Researcher: How does a small protein satisfy an exposed backbone edge while covering the oily helix face beside it? That is the problem posed by this site on a PDZ domain-containing protein from Oryza sativa.

The target sequence is: MFFYRKYCRPMISFVGYNLHVARSSRWVDVPTSLHEGLDGILVEMVSRELLSAGLQEKDLIIRCNGKRVTTNLQLFVVLVENIAKTVEVTIVKAENCNTQSIYLPVEEAIEKCFYQ

The starting minibinder is: MSERKYVRVSFSYEDEDGNYVEVDLELNPDDDVFILRRFRIYNKEGLIFDVEMGIMTEDEIVQMMKVALKYFGLDELYEELKNKALKAFEEAKR

A model of the two together, with the target as the first chain:
């Protein structure tokens, strides 16, 4: 028998580097298109849901709901403030360096639980 | 010597009221930062918060917990979780 519980979960599941940290790291390849004047969150890994919303690896997240973000903590704060809402995430696309916005729901997640 | 890999770091706290918080991290010792693999908050009714998010420093993790606990009205858990986090960070770097 399945049952499920309702809980709050930001629907953004990705691994990103604060760009300042990424430039100092020997483990992260920073796209050369991201010139030294840019700062934000460099996306390394993206869930299928976020790929469908237009977020790709090596994109740079620079704003969320109009607020400038340069660290995962700053982004996290905006996401928590907007649980059950949609946020506008502004990104610099690695492929063409154009700035664009995507719209991400910060939804409550529903999880199925199995009886043991 | 073999190439150094991420070190796993975990901590949790459960109070008397059925509130439970767990945090799972991976430490990148080269950059002195963590990948947040799991931050979950449970209350007596079940799971109420579940996040995976990228790279954070020790201070960012501590502040992230404070922000989330405040949102859910669980501020009283913060000091114990902070102490557990600081201890876990020290142990991970030894």
């Amino acid at each position: 028998m399945f049952f499920y519980r309702k809980y709050c979960r930001p629907m953004i599941s990705f691994v990103g580097y604060n760009l300042h940290v990424a430039r100092s790291s020997r483990w992260v390849d920073v796209p050369t298109s991201l010139h030294e004047g840019l700062d934000g969150i460099l996306v390394e890994m993206v869930s299928r849901e976020l790929l469908s919303a237009g977020l790709q690896e090596k994109d740079l997240i620079i704003r969320c709901n109009g607020k400038r973000v340069t660290t995962n903590l700053q982004l996290f704060v905006v996401l928590v403030e907007n649980i059950a809402k949609t946020v506008e995430v502004t990104i610099v696309k690695a492929e063409n360096c154009n700035t664009q916005s995507i719209y991400l729901p910060v939804e409550e997640a529903i999880e199925k639980c199995f009886y043991q | 010597m073999s190439e150094r890999k991420y070190v796993r770091v975990s901590f949790s706290y459960e109070d008397e009221d059925g509130n439970y918080v767990e945090v799972d991290l991976e430490l990148n010792p080269d950059d002195d930062v963590f990948i947040l693999r799991r931050f979950r908050i449970y209350n007596k009714e079940g799971l109420i918060f579940d996040v995976e998010m990228g790279i954070m420093t020790e201070d960012e993790i501590v502040q992230m917990m404070k922000v989330a606990l405040k949102y859910f009205g669980l501020d009283e858990l913060y000091e114990e979780l902070k102490n557990k986090a600081l201890k876990a960070f020290e142990e991970a770097k030894r």

Modeller: The structures and outcomes are all computed rather than measured, so every effect on binding is a prediction. The binder's fourth strand hydrogen-bonds to the target backbone, its first helix covers target Leu73, Phe76 and Val80, and a loop reaches target Ser25, Arg26 and Trp27. Each mutant is compared with the parent sequence, meaning the best design so far.

Researcher: What does Asp50→Gln do in the binder's fourth strand?

Modeller: Predicted binding is about the same, so the parent sequence stays. Aspartate forms a salt bridge with target Arg9 and a backbone hydrogen bond with Cys8. Glutamine instead rests on target Pro10 and pairs with the Met11 backbone, apparently an even trade.

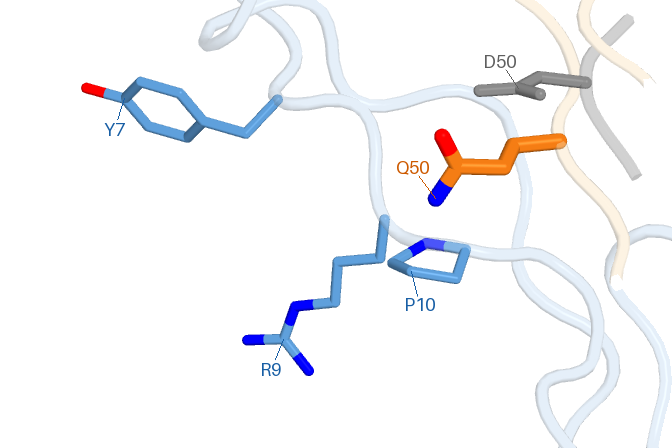
Asp50→Gln near target Tyr7, Arg9 and Pro10, with the old side chain gray, the new one orange and target residues blue. Here and below, any dashes link polar atoms that lie close in one sampled model; some don't hold up in repeat predictions, and the text doesn't count them.

Researcher: And Met53→Phe + Tyr71→His, in that strand and the first helix?

Modeller: The pair is predicted to strengthen binding and is carried forward. Phenylalanine keeps methionine's contacts with target Asn72, Leu75 and Phe76 and adds Phe14 and Leu79. Histidine touches target Val80 and Ile83, as tyrosine does. Better filling of a hydrophobic pocket is a plausible reason, though neither mutation is tested alone.

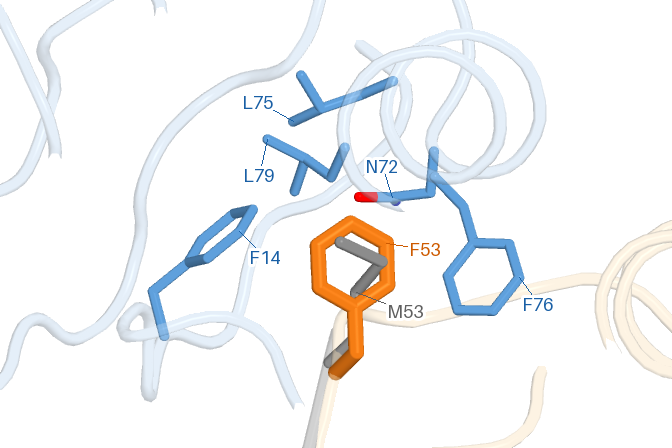
Met53→Phe among target Phe14, Asn72, Leu75, Phe76 and Leu79.

Researcher: What about Asp31→Tyr, in a binder loop?

Modeller: It ranks far worse. Aspartate hydrogen-bonds to target Tyr17 and Ser25, whereas tyrosine lies against Trp27. Binder Asp30 also loses its salt bridge to target Arg26, suggesting that the bulky ring disrupts a polar network.

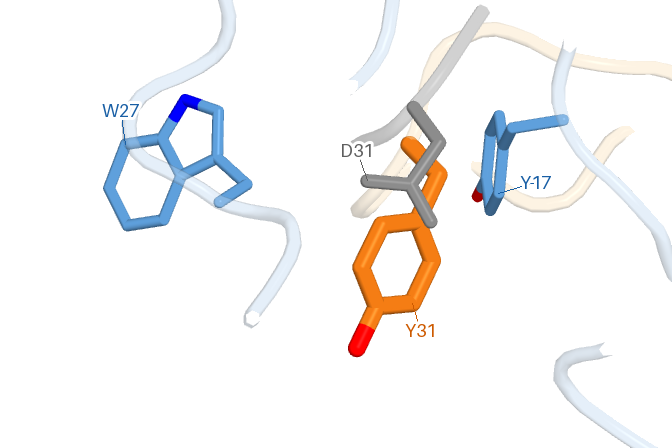
Asp31→Tyr near target Tyr17 and Trp27, with the old binder laid onto the new pose.

Researcher: How does Ile55→Glu + Gln63→Ala fare?

Modeller: Predicted binding is weaker. In the loop after the fourth strand, glutamate keeps isoleucine's contacts with target Tyr17 and Asn72, but loses Val15 and the backbone bond to Gly16. Binder Asn28 and Asp31 also lose their bonds to target Tyr17. In the helix, alanine still touches target Leu73, and the two mutations' effects cannot be separated.

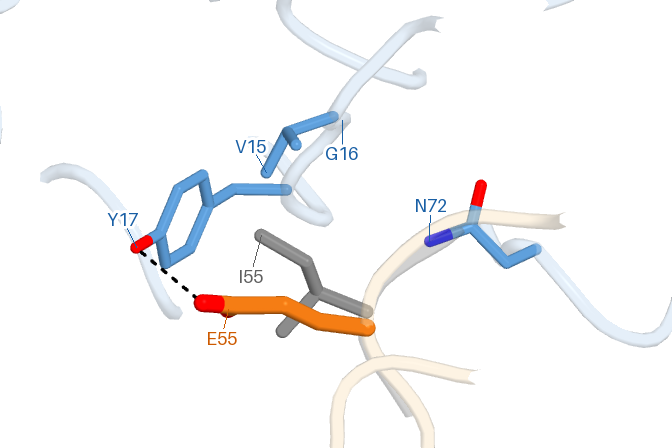
Ile55→Glu beside target Val15, Gly16, Tyr17 and Asn72.

Researcher: What about Ile55→Asp alone?

Modeller: This mutant is a better predicted binder and becomes the parent sequence. Aspartate gives up isoleucine's packing on target Val15, but retains the Gly16 backbone bond and adds hydrogen bonds to Asn72 and the Asn18 backbone. Its short polar side chain seems well placed for these partners.

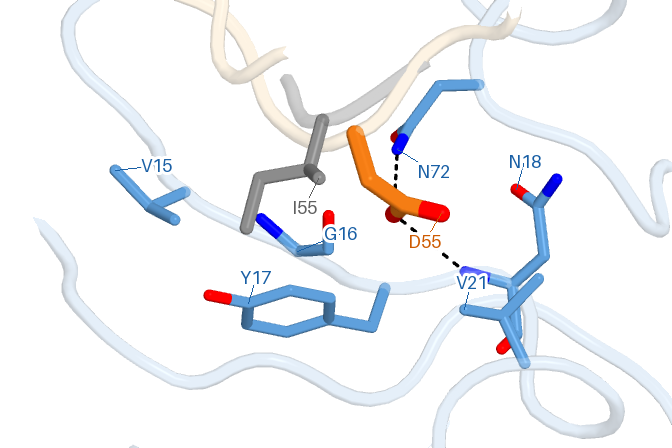
Ile55→Asp with target Val15, Gly16, Tyr17, Asn18 and Asn72.

Researcher: What happens with Asp50→Asn + Asp55→Glu?

Modeller: Predicted binding is essentially unchanged, and neither is kept. Binder residue 50, already paired with target Met11 in this parent sequence, adds bonds to the Cys8 and Arg9 backbone. Glutamate gains target Val21 and another bond to Asn18, but drops one to Asn72. Extra hydrogen bonds need not help, and glutamate here is not always accompanied by a penalty.

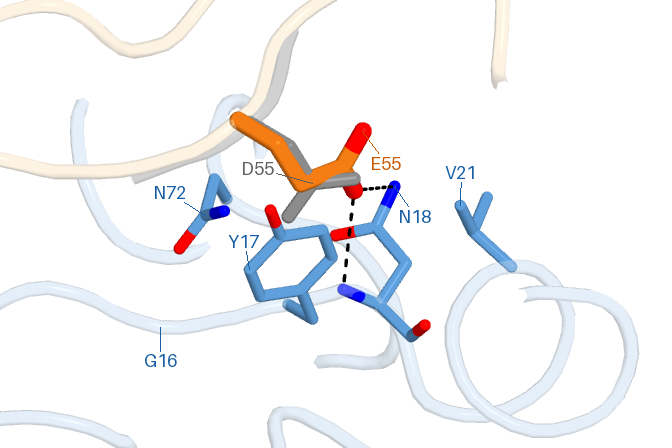
Asp55→Glu with target Gly16, Tyr17, Asn18, Val21 and Asn72.

Researcher: And Asp55→Pro + Glu90→Lys?

Modeller: Together they are expected to enhance affinity, and both are kept. Proline retains target Tyr17 and a backbone bond to Asn72 while shedding aspartate's other hydrogen bonds. Binder Gly54 now pairs with target Gly16, so proline's rigid ring may set a useful loop shape. Residue 90, in the binder's second helix, has no lasting target contact before or after, but a contribution cannot be excluded.

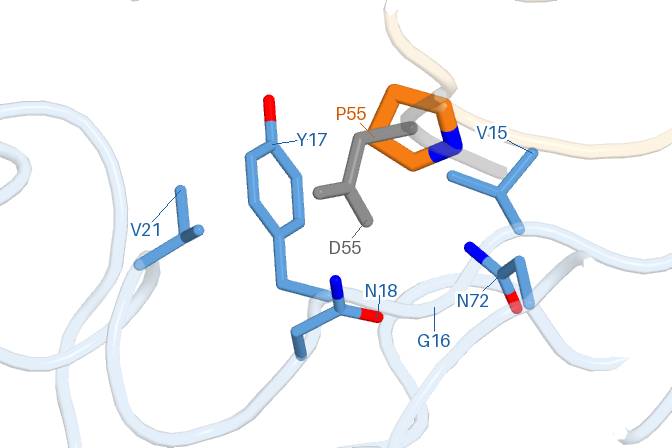
Asp55→Pro beside target Gly16, Tyr17, Asn18 and Asn72.

Researcher: What does Val51→Ala do in the fourth strand?

Modeller: It is predicted to weaken binding. Valine sits against target Met11 and Ile12, while alanine only grazes Pro10, Ile12 and Phe76. Binder Glu52 also loses its hydrogen bond to target Ser13. A lone methyl group probably leaves this space underfilled.

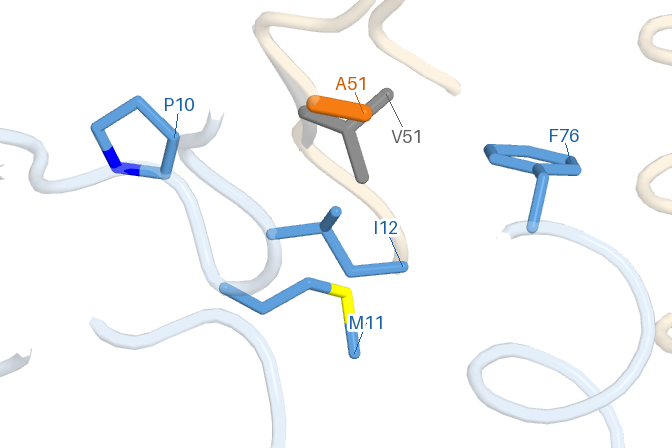
Val51→Ala near target Pro10, Met11, Ile12 and Phe76.

Researcher: And Leu47→Asn + Val51→Phe, along the same strand?

Modeller: That mutant ranks worse. Residue 47 trades target Ala109 and Glu111 for Tyr7, while residue 51 trades target Met11 and Ile12 for Pro10, Phe76 and Leu79. The ring reaches the target helix, but either its bulk or the loss of leucine could outweigh that gain.

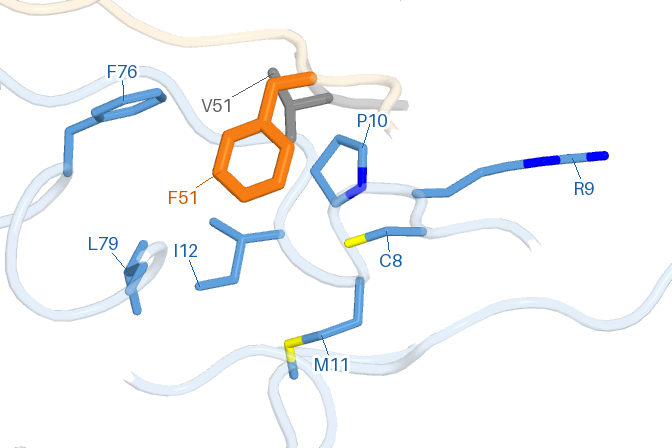
Val51→Phe among target Pro10, Met11, Ile12, Phe76 and Leu79.

Researcher: How about His71→Gln, in the first helix?

Modeller: It ranks about level, so histidine stays. Both side chains touch target Val80, and binder Phe72 picks up target Ile83. This position does not appear to need a ring.

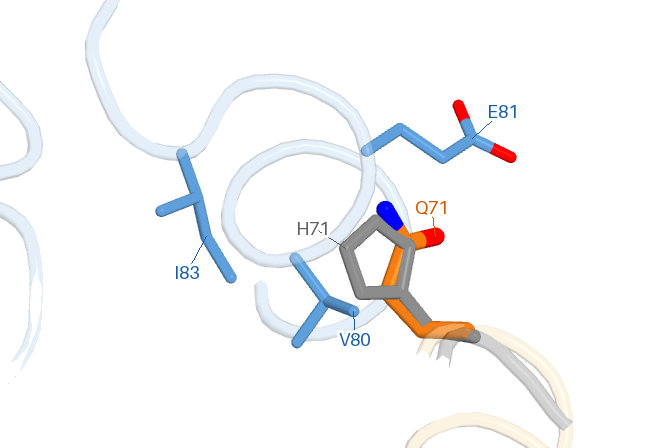
His71→Gln near target Val80, Glu81 and Ile83.

Researcher: What comes of Asp50→Phe + Gln63→Glu?

Modeller: Predicted binding is stronger, making this the new parent sequence. Phenylalanine preserves the backbone bond to target Met11 and extends the packing from Pro10 to Cys8 and Arg9. Residue 63 touches target Leu73 either way, and binder Tyr6 and Asn28 gain contact with target Trp27. A broad ring covering the target strand may explain the result, though glutamate could share the credit.

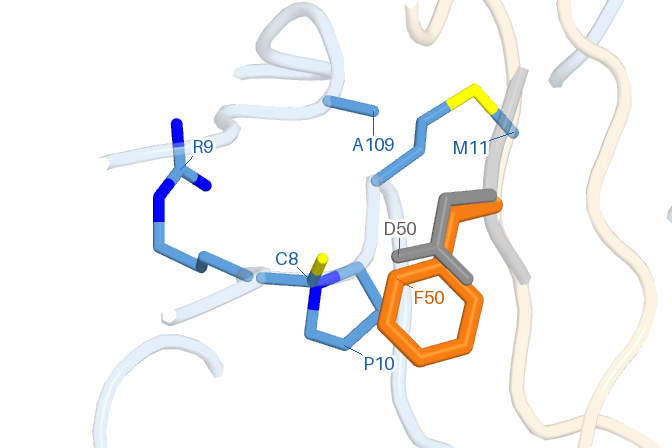
Asp50→Phe beside target Cys8, Arg9, Pro10, Met11 and Ala109.

Researcher: What does Leu47→Asn do by itself?

Modeller: It is expected to reduce affinity sharply. Leucine nestles against target Cys8, Ala109 and Glu111, whereas asparagine merely brushes Glu108. Binder Phe50 also loses its backbone bond to target Met11, suggesting that leucine's nonpolar bulk anchors this end of the strand.

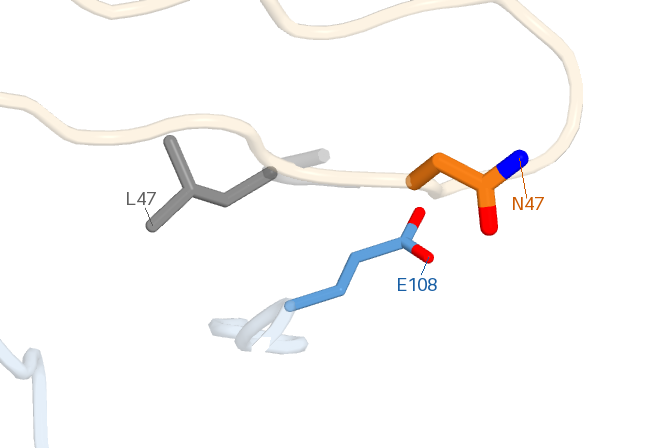
Leu47→Asn near target Glu108, with the old binder laid onto the new pose.

Researcher: And Asn28→Asp, in the binder's second strand?

Modeller: This is a poorer predicted binder. Asparagine hydrogen-bonds to target Tyr17 and leans on Trp27, while aspartate hardly meets either. Their shapes are similar, so the likely cause is the added charge or the loss of the amide's hydrogen-bond donor.

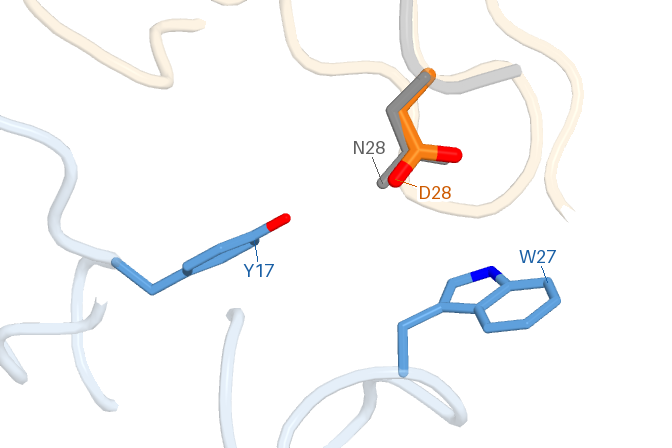
Asn28→Asp beside target Tyr17 and Trp27.

Researcher: What about Ala68→Leu, in the first helix?

Modeller: Predicted binding is much weaker. Alanine lies directly against target Phe76, and leucine may simply not fit. The mutant cannot be placed reliably on the target, so there are no new contacts to confirm that.

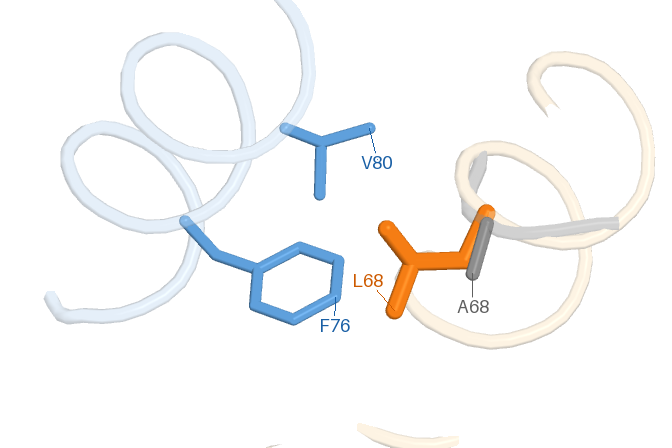
Ala68→Leu near target Phe76 and Val80, with the mutant laid onto the earlier design's pose.

Researcher: How does Tyr6→Ile + Phe53→His compare?

Modeller: It ranks far worse. In a binder loop, isoleucine loses tyrosine's contact with target Trp27. Histidine hydrogen-bonds to target Asn72 and still meets Phe76, but lets go of Ile12, Phe14 and Leu75. A polar ring probably suits this greasy pocket poorly, although either mutation could drive the decline.

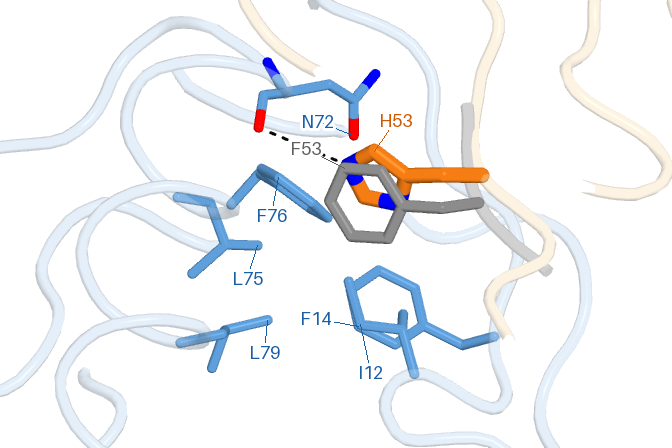
Phe53→His among target Ile12, Phe14, Asn72, Leu75 and Phe76.

Researcher: And Phe53→Tyr + Ala68→Tyr?

Modeller: The pair is predicted to weaken binding greatly. Both original residues touch target Phe76, but the mutant has no dependable bound arrangement to compare. Crowding at binder position 68 would agree with the leucine result, and burying a hydroxyl at 53 might add a cost.

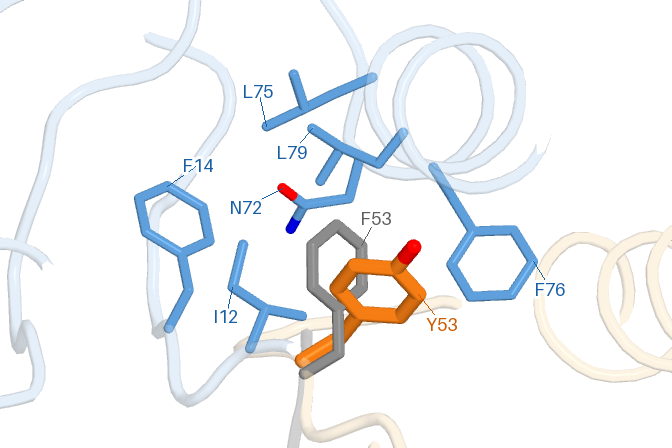
Phe53→Tyr near target Ile12, Phe14, Asn72, Leu75 and Phe76, with the mutant laid onto the earlier design's pose.

Researcher: Which design is best overall?

Modeller: The one carrying Asp50→Phe + Met53→Phe + Ile55→Pro + Gln63→Glu + Tyr71→His + Glu90→Lys. It ranks far better than the start, and its interface is predicted with confidence.

Its sequence is: MSERKYVRVSFSYEDEDGNYVEVDLELNPDDDVFILRRFRIYNKEGLIFFVEFGPMTEDEIVEMMKVALKHFGLDELYEELKNKALKAFKEAKR

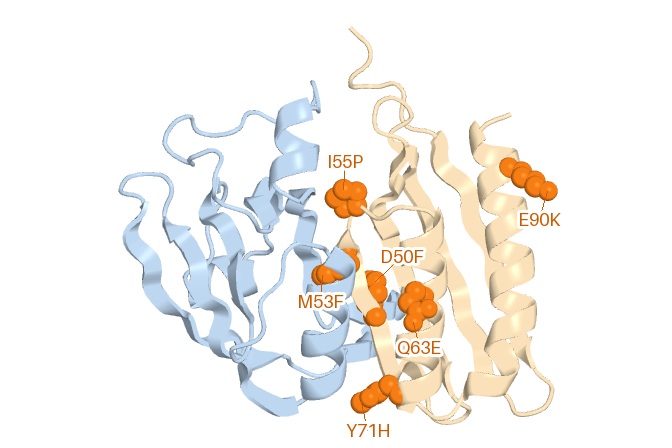
The whole final complex, with the target pale blue, the binder pale orange and side chains that differ from the start as orange spheres.

Researcher: What does this target want from a binder?

Modeller: The predictions favor a strand that pairs with the backbone of target Met11, Ile12, Phe14 and Gly16 while presenting hydrophobic side chains. On the binder, that means leucine at 47, medium-sized valine at 51, and phenylalanine at 50 and 53. At 55, aspartate is favored over isoleucine, and proline appears better still. The evidence for proline and both phenylalanines comes from paired mutations.

The binder's first helix covers target Phe76, where the predictions favor a small alanine at binder position 68, while 71 accepts histidine or glutamine. Near target Tyr17, Ser25 and Trp27, they favor compact polar groups on the binder: a neutral amide at 28 and aspartate at 31.

The binder changes to avoid, by these predictions, are added bulk at 31 or 68, a negative charge at 28, a polar replacement at 47, a smaller side chain at 51 and, less certainly, a polar ring at 53.